# Mutating a nanobody against CutA

Target, the divalent-cation tolerance protein CutA from Gemmatimonadetes: MGSREPFRGGARGPAPAPGVCVVFVTGPDRDVLLALGRTLVEERLAACASVLGGVRSVFRWGAAVEEAEEALAILKTTRARLEELTVRIRALHSYDEPEVVAVPAAGGSASYLAWVAGAVADG

Starting nanobody: QVQLQESGGGLVQPGGSLRLSCAASGTTLSRRWLGWYRQAPGKERELVASIFADGTTYYAESVEGRFTISRDNVKNTLYLQMNSLKPEDTAMYYCRDFYSGSWGQGTQVTVSS

Structure prediction before any mutation:
Amino acid sequence: MGSREPFRGGARGPAPAPGVCVVFVTGPDRDVLLALGRTLVEERLAACASVLGGVRSVFRWGAAVEEAEEALAILKTTRARLEELTVRIRALHSYDEPEVVAVPAAGGSASYLAWVAGAVADG
Amino acid sequence: QVQLQESGGGLVQPGGSLRLSCAASGTTLSRRWLGWYRQAPGKERELVASIFADGTTYYAESVEGRFTISRDNVKNTLYLQMNSLKPEDTAMYYCRDFYSGSWGQGTQVTVSS
């Protein structure tokens, strides 16, 4: 290698599988979030949805600290689909501001991350 | 205060049909995320059908193709049309408004020869 190769930076290390994102959605119960998750997977906005019941949420709403029994959905998608996913969740949900938070995946199994990207690529 | 009242349950033979209604007062059902649940004796309550705020529908696999959820915004009523009923559909059926968390009191559906 005679010279520095700045043009090859895009091939270095595992390319994060096109910005895979993990998305957290809370809701009132497990069955509701399963229905939501199934709809999003069928529409190819998420690769998968995993739903956990038995969640106790504590939060401030207005002047009060409130508690609720809830469920949590964990979705996987890509950064490219995230805006559309968020818009779709808002359209399906009756709340003006649904609880939707996304974080980028720092890395992971390359084959799994590629599968996630492929599952939502047809949008 | 949101109040939901189910009706339309009854005894029906296998293969028969029923239409359940859920009338609402104290709220409007338009653009609400709503659902029908059922609970058979000794089992947990399960979601069988849902209509999302934008009108998109969801059905549990066990009822897909046989049940139809709909809402009438003029009558402020949610419906569940149940066709091709099977004995395993026997349960107490409840409607729910997911925004308020409110439940109805339930209506019994019994499918028996």

The site spans two CutA helices, around Val32 and Leu92, and the adjoining loops. The nanobody's Trp33 and Phe52 cover a hydrophobic patch formed by target Val32, Leu36 and Leu92, while its Asp54 and Arg96 form salt bridges with target Arg88 and Asp29, respectively.

Nothing here has been tested at the bench, so all structures and binding effects are a model's predictions. Numbering is sequential along each chain. Each mutant is made from the template, the best nanobody so far.

1. Q: What comes of changing Asp54 to His in CDR2 and Tyr99 to Leu in CDR3? A: The predicted effect is strongly negative. Asp54 pairs with target Arg88, and Tyr99 rests on target Ser94 and Tyr95. The mutant cannot be placed reliably, and although the lost charge is a plausible cause, either mutation could be responsible.

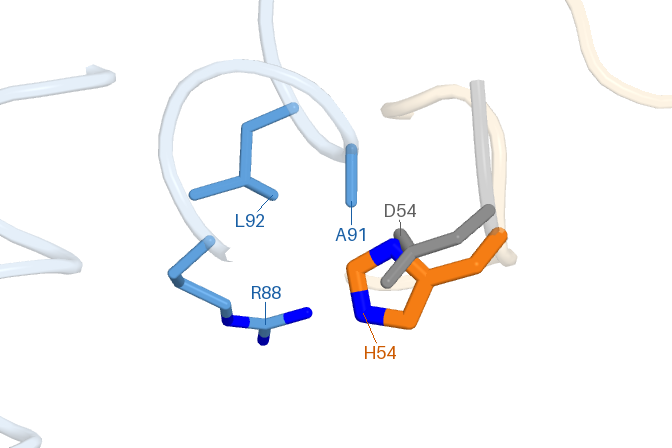
Asp54 to His, with the old side chain gray, the new one orange, and target Arg88, Ala91 and Leu92 blue. Throughout, dashed lines are the polar contacts of just the one model drawn; a bond that most other predictions lack is treated as absent in the text.

2. Q: What does Tyr99 to Ile do alone? A: Predicted binding is about the same, and the template stays. Isoleucine keeps the contact with target Tyr95 and gives up Ser94, suggesting that this position does not need an aromatic ring.

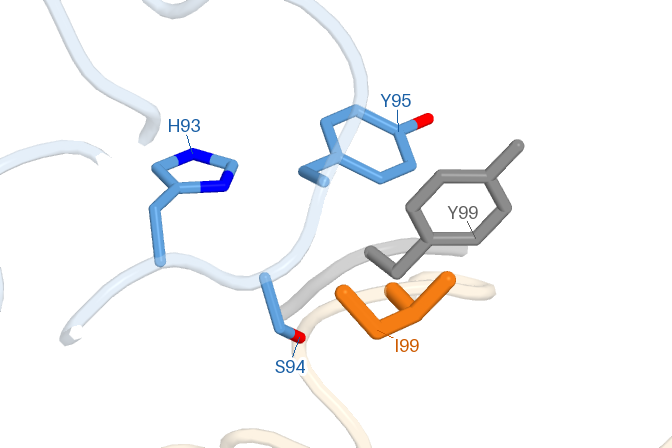
Tyr99 to Ile beside target His93, Ser94 and Tyr95.

3. Q: How does Asp54 to Val fare with Arg96 to Leu in CDR3? A: This is a far poorer predicted binder. Hydrophobic side chains cannot replace the salt bridges to target Arg88 and Asp29, which may be why no dependable binding geometry emerges.

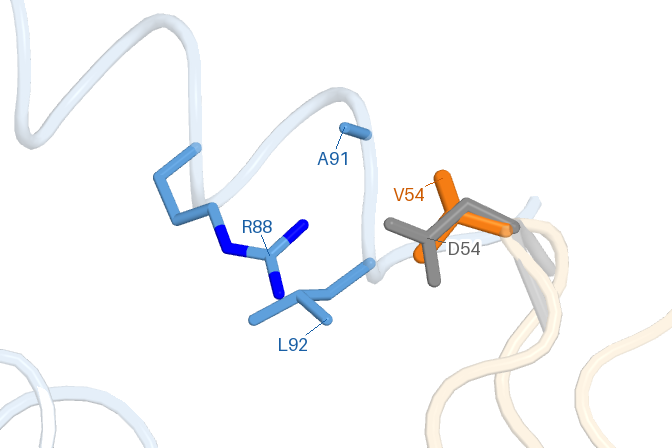
Asp54 to Val, laid onto the template's pose, near target Arg88, Ala91 and Leu92.

4. Q: What about Asp54 to Glu? A: The predicted effect is negative, and the mutant's placement is uncertain. Glutamate keeps the charge but is one carbon longer. Aspartate reaches target Arg88 while lying against Ala91 and bonding to it backbone to backbone, so length probably matters too.

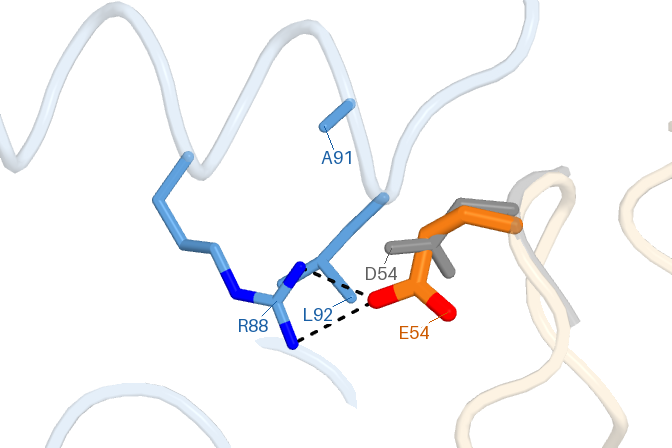
Asp54 to Glu with target Arg88, Ala91 and Leu92.

5. Q: What follows from Thr56 to Phe in CDR2? A: Predicted binding is much poorer. Threonine hydrogen-bonds to target Arg88 and sits against Leu92. Phenylalanine has no hydroxyl and may be too bulky here, though the modelled complex is too doubtful to show this.

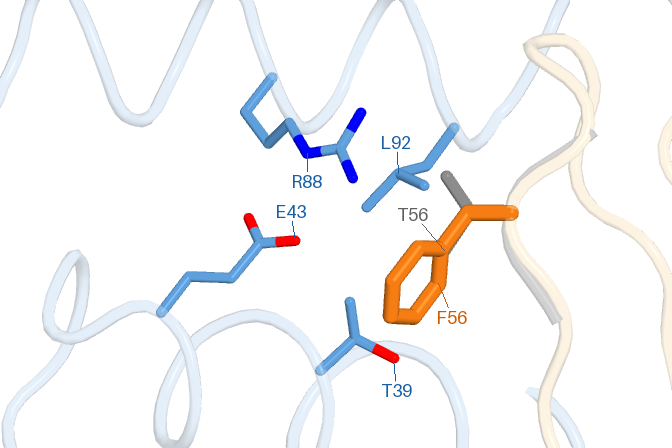
Thr56 to Phe among target Thr39, Glu43, Arg88 and Leu92.

6. Q: How does Asp54 to Ile compare with the template? A: It is a far poorer predicted binder, with no well-defined position on CutA. A branched, uncharged side chain cannot pair with target Arg88, and this mutant shows that replacing Asp54 alone is enough for a large predicted loss.

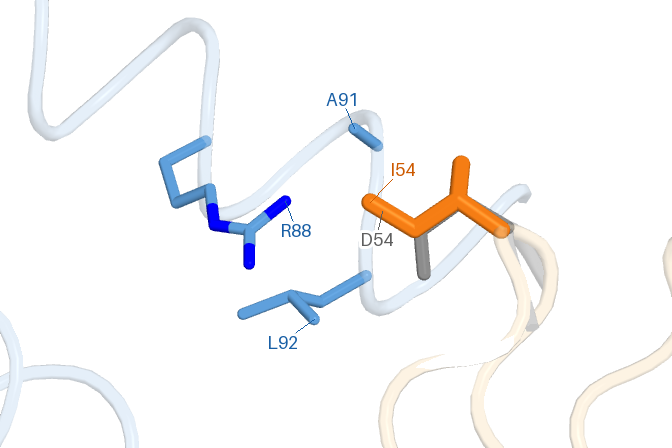
Asp54 to Ile near target Arg88, Ala91 and Leu92.

7. Q: What happens with Ala53 to Asn in CDR2 and Tyr99 to Lys? A: The predicted effect is neutral, and neither is kept. Ala53's backbone bond to target Leu92 gives way to hydrogen bonds from Asn53 to target Ser94 and the His93 backbone. Lys99 trades packing against target Ser94 and Tyr95 for a salt bridge with Asp96. The new polar contacts may only repay what is lost.

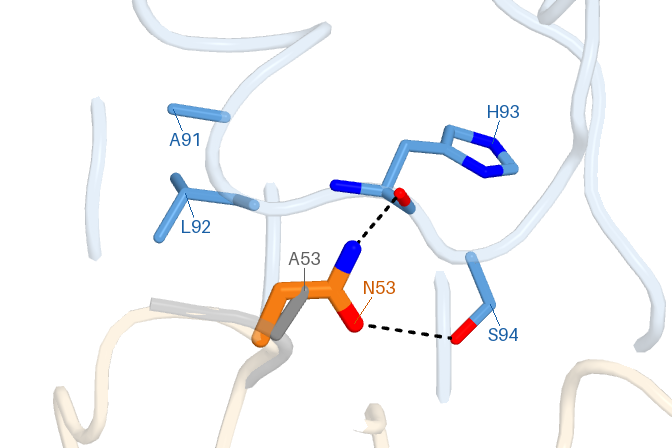
Ala53 to Asn beside target Ala91, Leu92, His93 and Ser94.

8. Q: What is the result of Trp33 to Ile in CDR1 with Phe52 to Ile in CDR2? A: Predicted binding falls sharply. In the template, Trp33 covers target Val32, Leu36 and His93, and Phe52 covers Ala35, Leu36 and Leu92. Two smaller side chains may leave this patch underfilled, but the mutant has no trustworthy pose and the two effects cannot be separated.

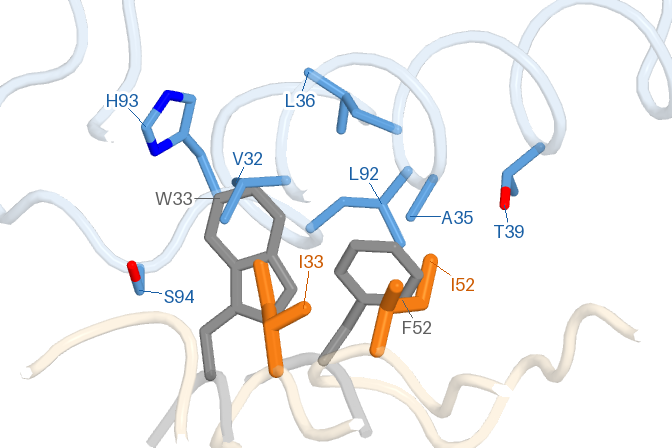
Trp33 to Ile and Phe52 to Ile with target Val32, Ala35, Leu36, Leu92 and His93.

9. Q: What does Phe98 to Ile do in CDR3? A: It gives a far better predicted binder, which becomes the template. Both side chains lie against target Val32, and elsewhere the backbone of nanobody Tyr59 gains a hydrogen bond to target Arg38. The compact isoleucine may let the nanobody seat better, though the local contacts do not explain so large a gain.

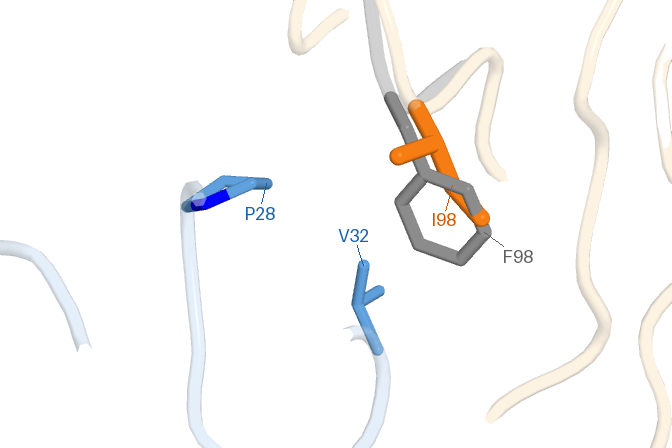
Phe98 to Ile beside target Pro28 and Val32.

10. Q: How about Arg31 to Tyr in CDR1 with Asp54 to Leu? A: The predicted effect is strongly negative, and the pose is unreliable. Nanobody Arg31 only grazes target Ser94, whereas Asp54 holds the salt bridge to Arg88. Given the earlier single mutants, Leu54 is the likelier cause.

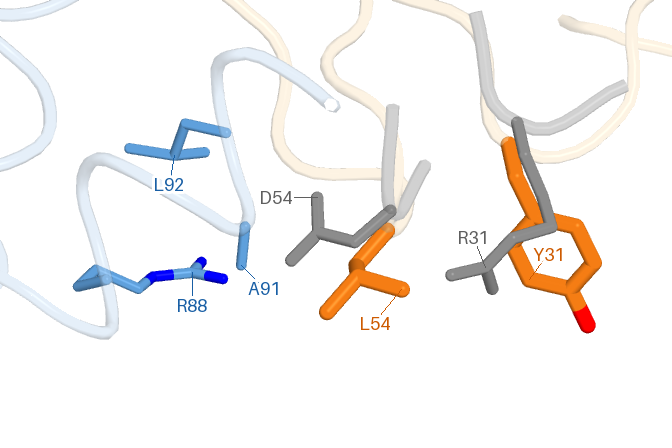
Asp54 to Leu and Arg31 to Tyr, with target Arg88, Ala91 and Leu92.

11. Q: What comes of Arg31 to Ser with Tyr99 to His? A: Predicted binding hardly changes, so the template stands. Serine, like arginine, just brushes target Ser94. His99 keeps the packing against target Tyr95 and adds a hydrogen bond to it, perhaps worth little because it competes with water.

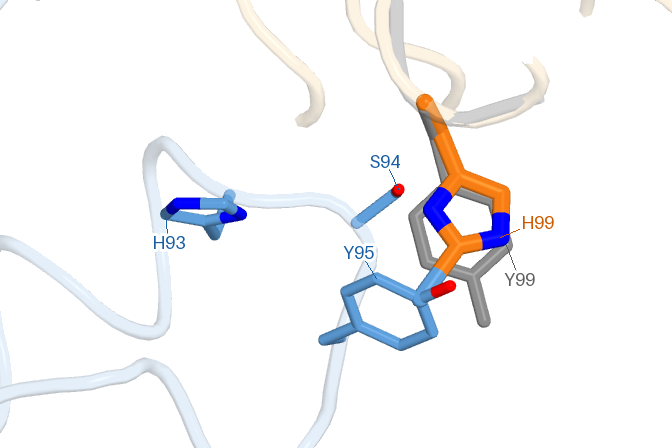
Tyr99 to His near target His93, Ser94 and Tyr95.

12. Q: How do Tyr58 to Trp in CDR2 and Tyr99 to Asn fare together? A: The predicted effect is positive, and both enter the template. Trp58 meets target Ala35 and Arg38 as tyrosine does, but with a broader ring. Asn99 exchanges packing against target Tyr95 for a hydrogen bond to the His93 backbone. Either change could account for the gain.

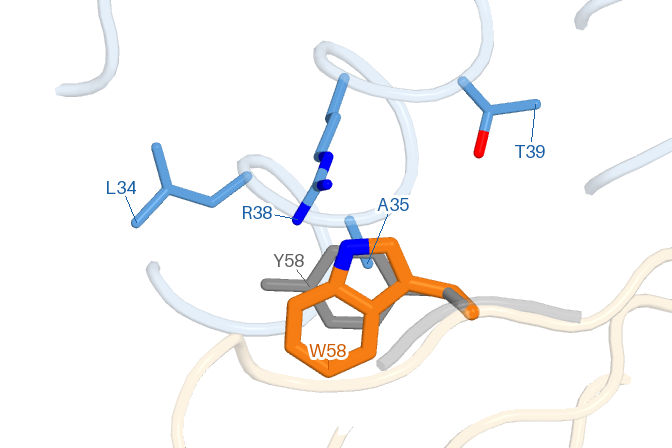
Tyr58 to Trp with target Leu34, Ala35, Arg38 and Thr39.

13. Q: What about Ala53 to Lys together with Gly101 to Lys in CDR3? A: The mutant is a poorer predicted binder. Lys53 keeps the backbone bond to target Leu92, adds hydrogen bonds to the Arg90 and His93 backbones, and lies against Ala91 and His93. Nanobody position 101 has no lasting contact before or after, and Asn99 loses its bond to target His93. These contacts do not clearly explain the decline.

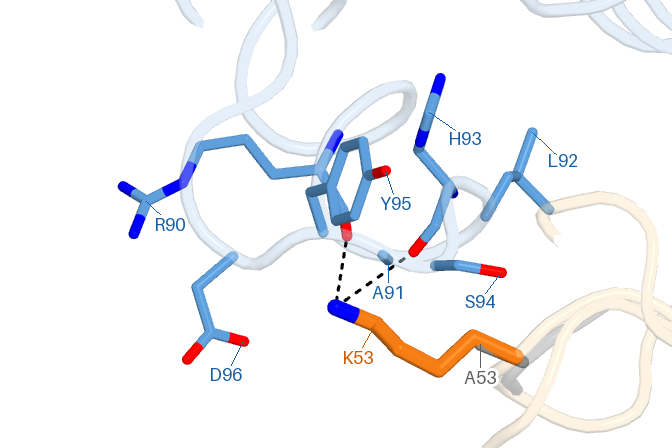
Ala53 to Lys along the target stretch from Arg90 to Asp96.

14. Q: What happens when Ala53 to Lys is paired with Ile98 to Phe? A: Predicted binding is far poorer. Lys53 again reaches the target's Arg90 and His93 backbones, now without the backbone bond to Leu92, while Phe98 still touches target Val32. Undoing the earlier gain at position 98 is the probable cause.

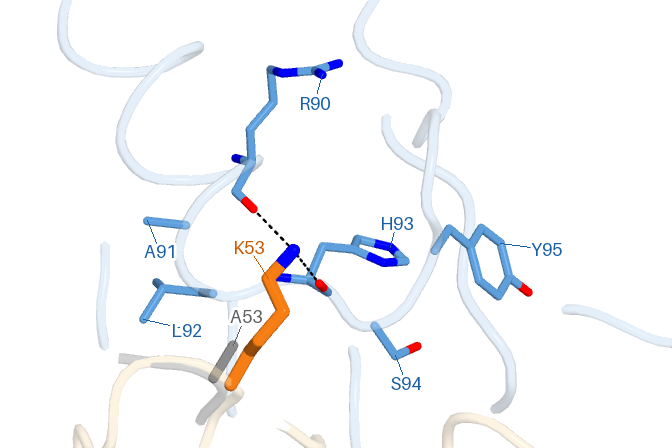
Ala53 to Lys beside target Arg90 through Tyr95.

15. Q: And Ile98 to Phe alone? A: The predicted effect is strongly negative. The ring touches target Pro28 as well as Val32, but in the nanobody framework Glu44 loses its salt bridge to target Arg30, and Leu47 loses its backbone bond to Asp31 and its contact with Val32. The larger side chain may prop the framework away from CutA.

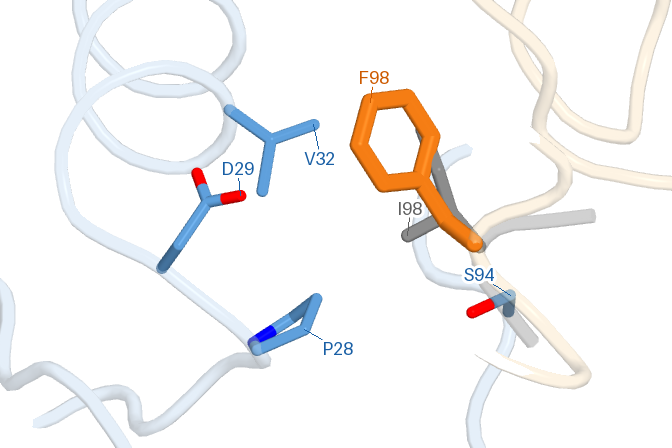
Ile98 to Phe among target Pro28, Asp29, Val32 and Ser94.

16. Q: What follows from Trp58 to Met with Arg96 to Phe? A: The pair makes a far poorer predicted binder. Met58 still meets target Ala35 and Arg38, but Phe96 only skims Asp29, which arginine holds in a salt bridge. That lost pairing is the likelier cause, though the slimmer methionine may contribute.

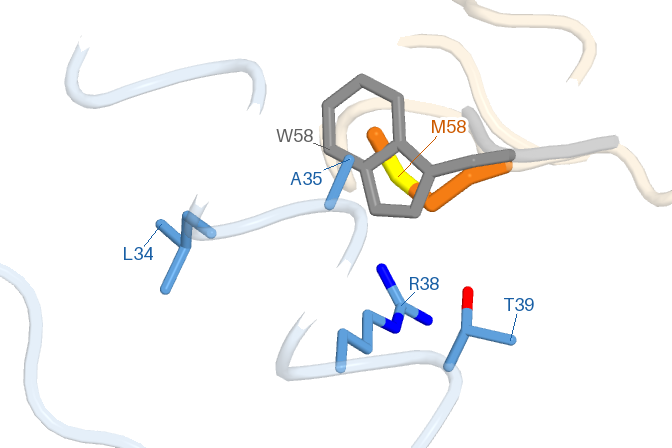
Trp58 to Met near target Leu34, Ala35, Arg38 and Thr39.

17. Q: How does Trp33 to Val fare with Ala53 to Lys? A: The predicted effect is positive, and both are kept. Val33 gives up target Val32, Leu36 and His93 and touches Ser94. Lys53 retains the backbone bond to target Leu92 and adds bonds to the Arg90 and His93 backbones, where a positive charge suits the carbonyls at a helix end. Ile98 gains target Pro28 and Asp29, and Asn99 shifts its bond to Ser94, although the framework bonds to target Arg30 and Asp31 go. Valine may give lysine room to settle, but neither is tested alone.

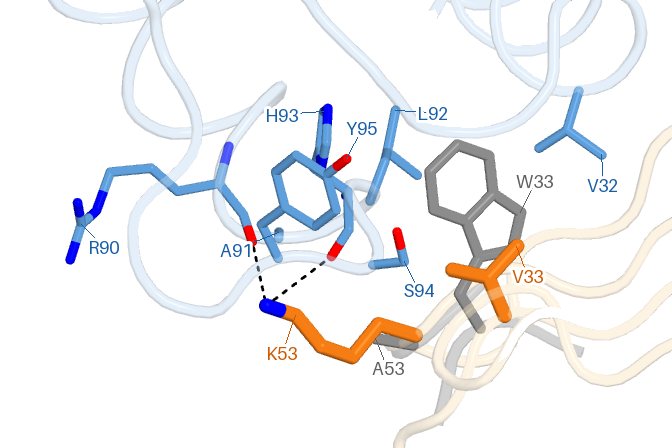
Ala53 to Lys and Trp33 to Val with target Val32 and Arg90 through Tyr95.

The best design overall carries Trp33 to Val, Ala53 to Lys, Tyr58 to Trp, Phe98 to Ile and Tyr99 to Asn. It is a far better predicted binder than the starting nanobody, with a confidently modelled interface.

Final nanobody: QVQLQESGGGLVQPGGSLRLSCAASGTTLSRRVLGWYRQAPGKERELVASIFKDGTTWYAESVEGRFTISRDNVKNTLYLQMNSLKPEDTAMYYCRDINSGSWGQGTQVTVSS

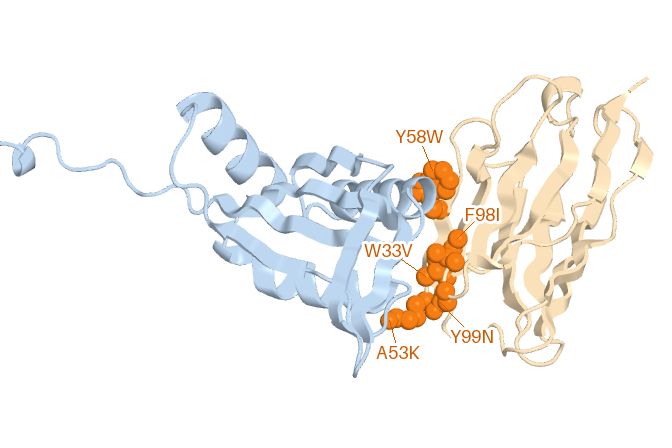
The whole final complex, with CutA pale blue, the nanobody pale orange and the mutated side chains as orange spheres.

Against this target, the predictions favor two charged anchors around a hydrophobic center. Nanobody Asp54, supported by the small, polar Thr56, pairs with target Arg88, and Arg96 pairs with target Asp29. Between them, Phe52 covers target Leu36 and Leu92, and a compact aliphatic Ile98 against target Val32 gives the clearest single gain. On evidence from pairs only, the predictions also favor a broad Trp58 with a polar Asn99, and a small Val33 with Lys53. Position 99 appears tolerant of varied side chains.

The predictions argue against replacing Asp54, even with glutamate, and against phenylalanine at 56 or 98. Paired mutants also caution against a hydrophobic residue at 96, shrinking 33 and 52 together, and adding Lys53 while Trp33 remains.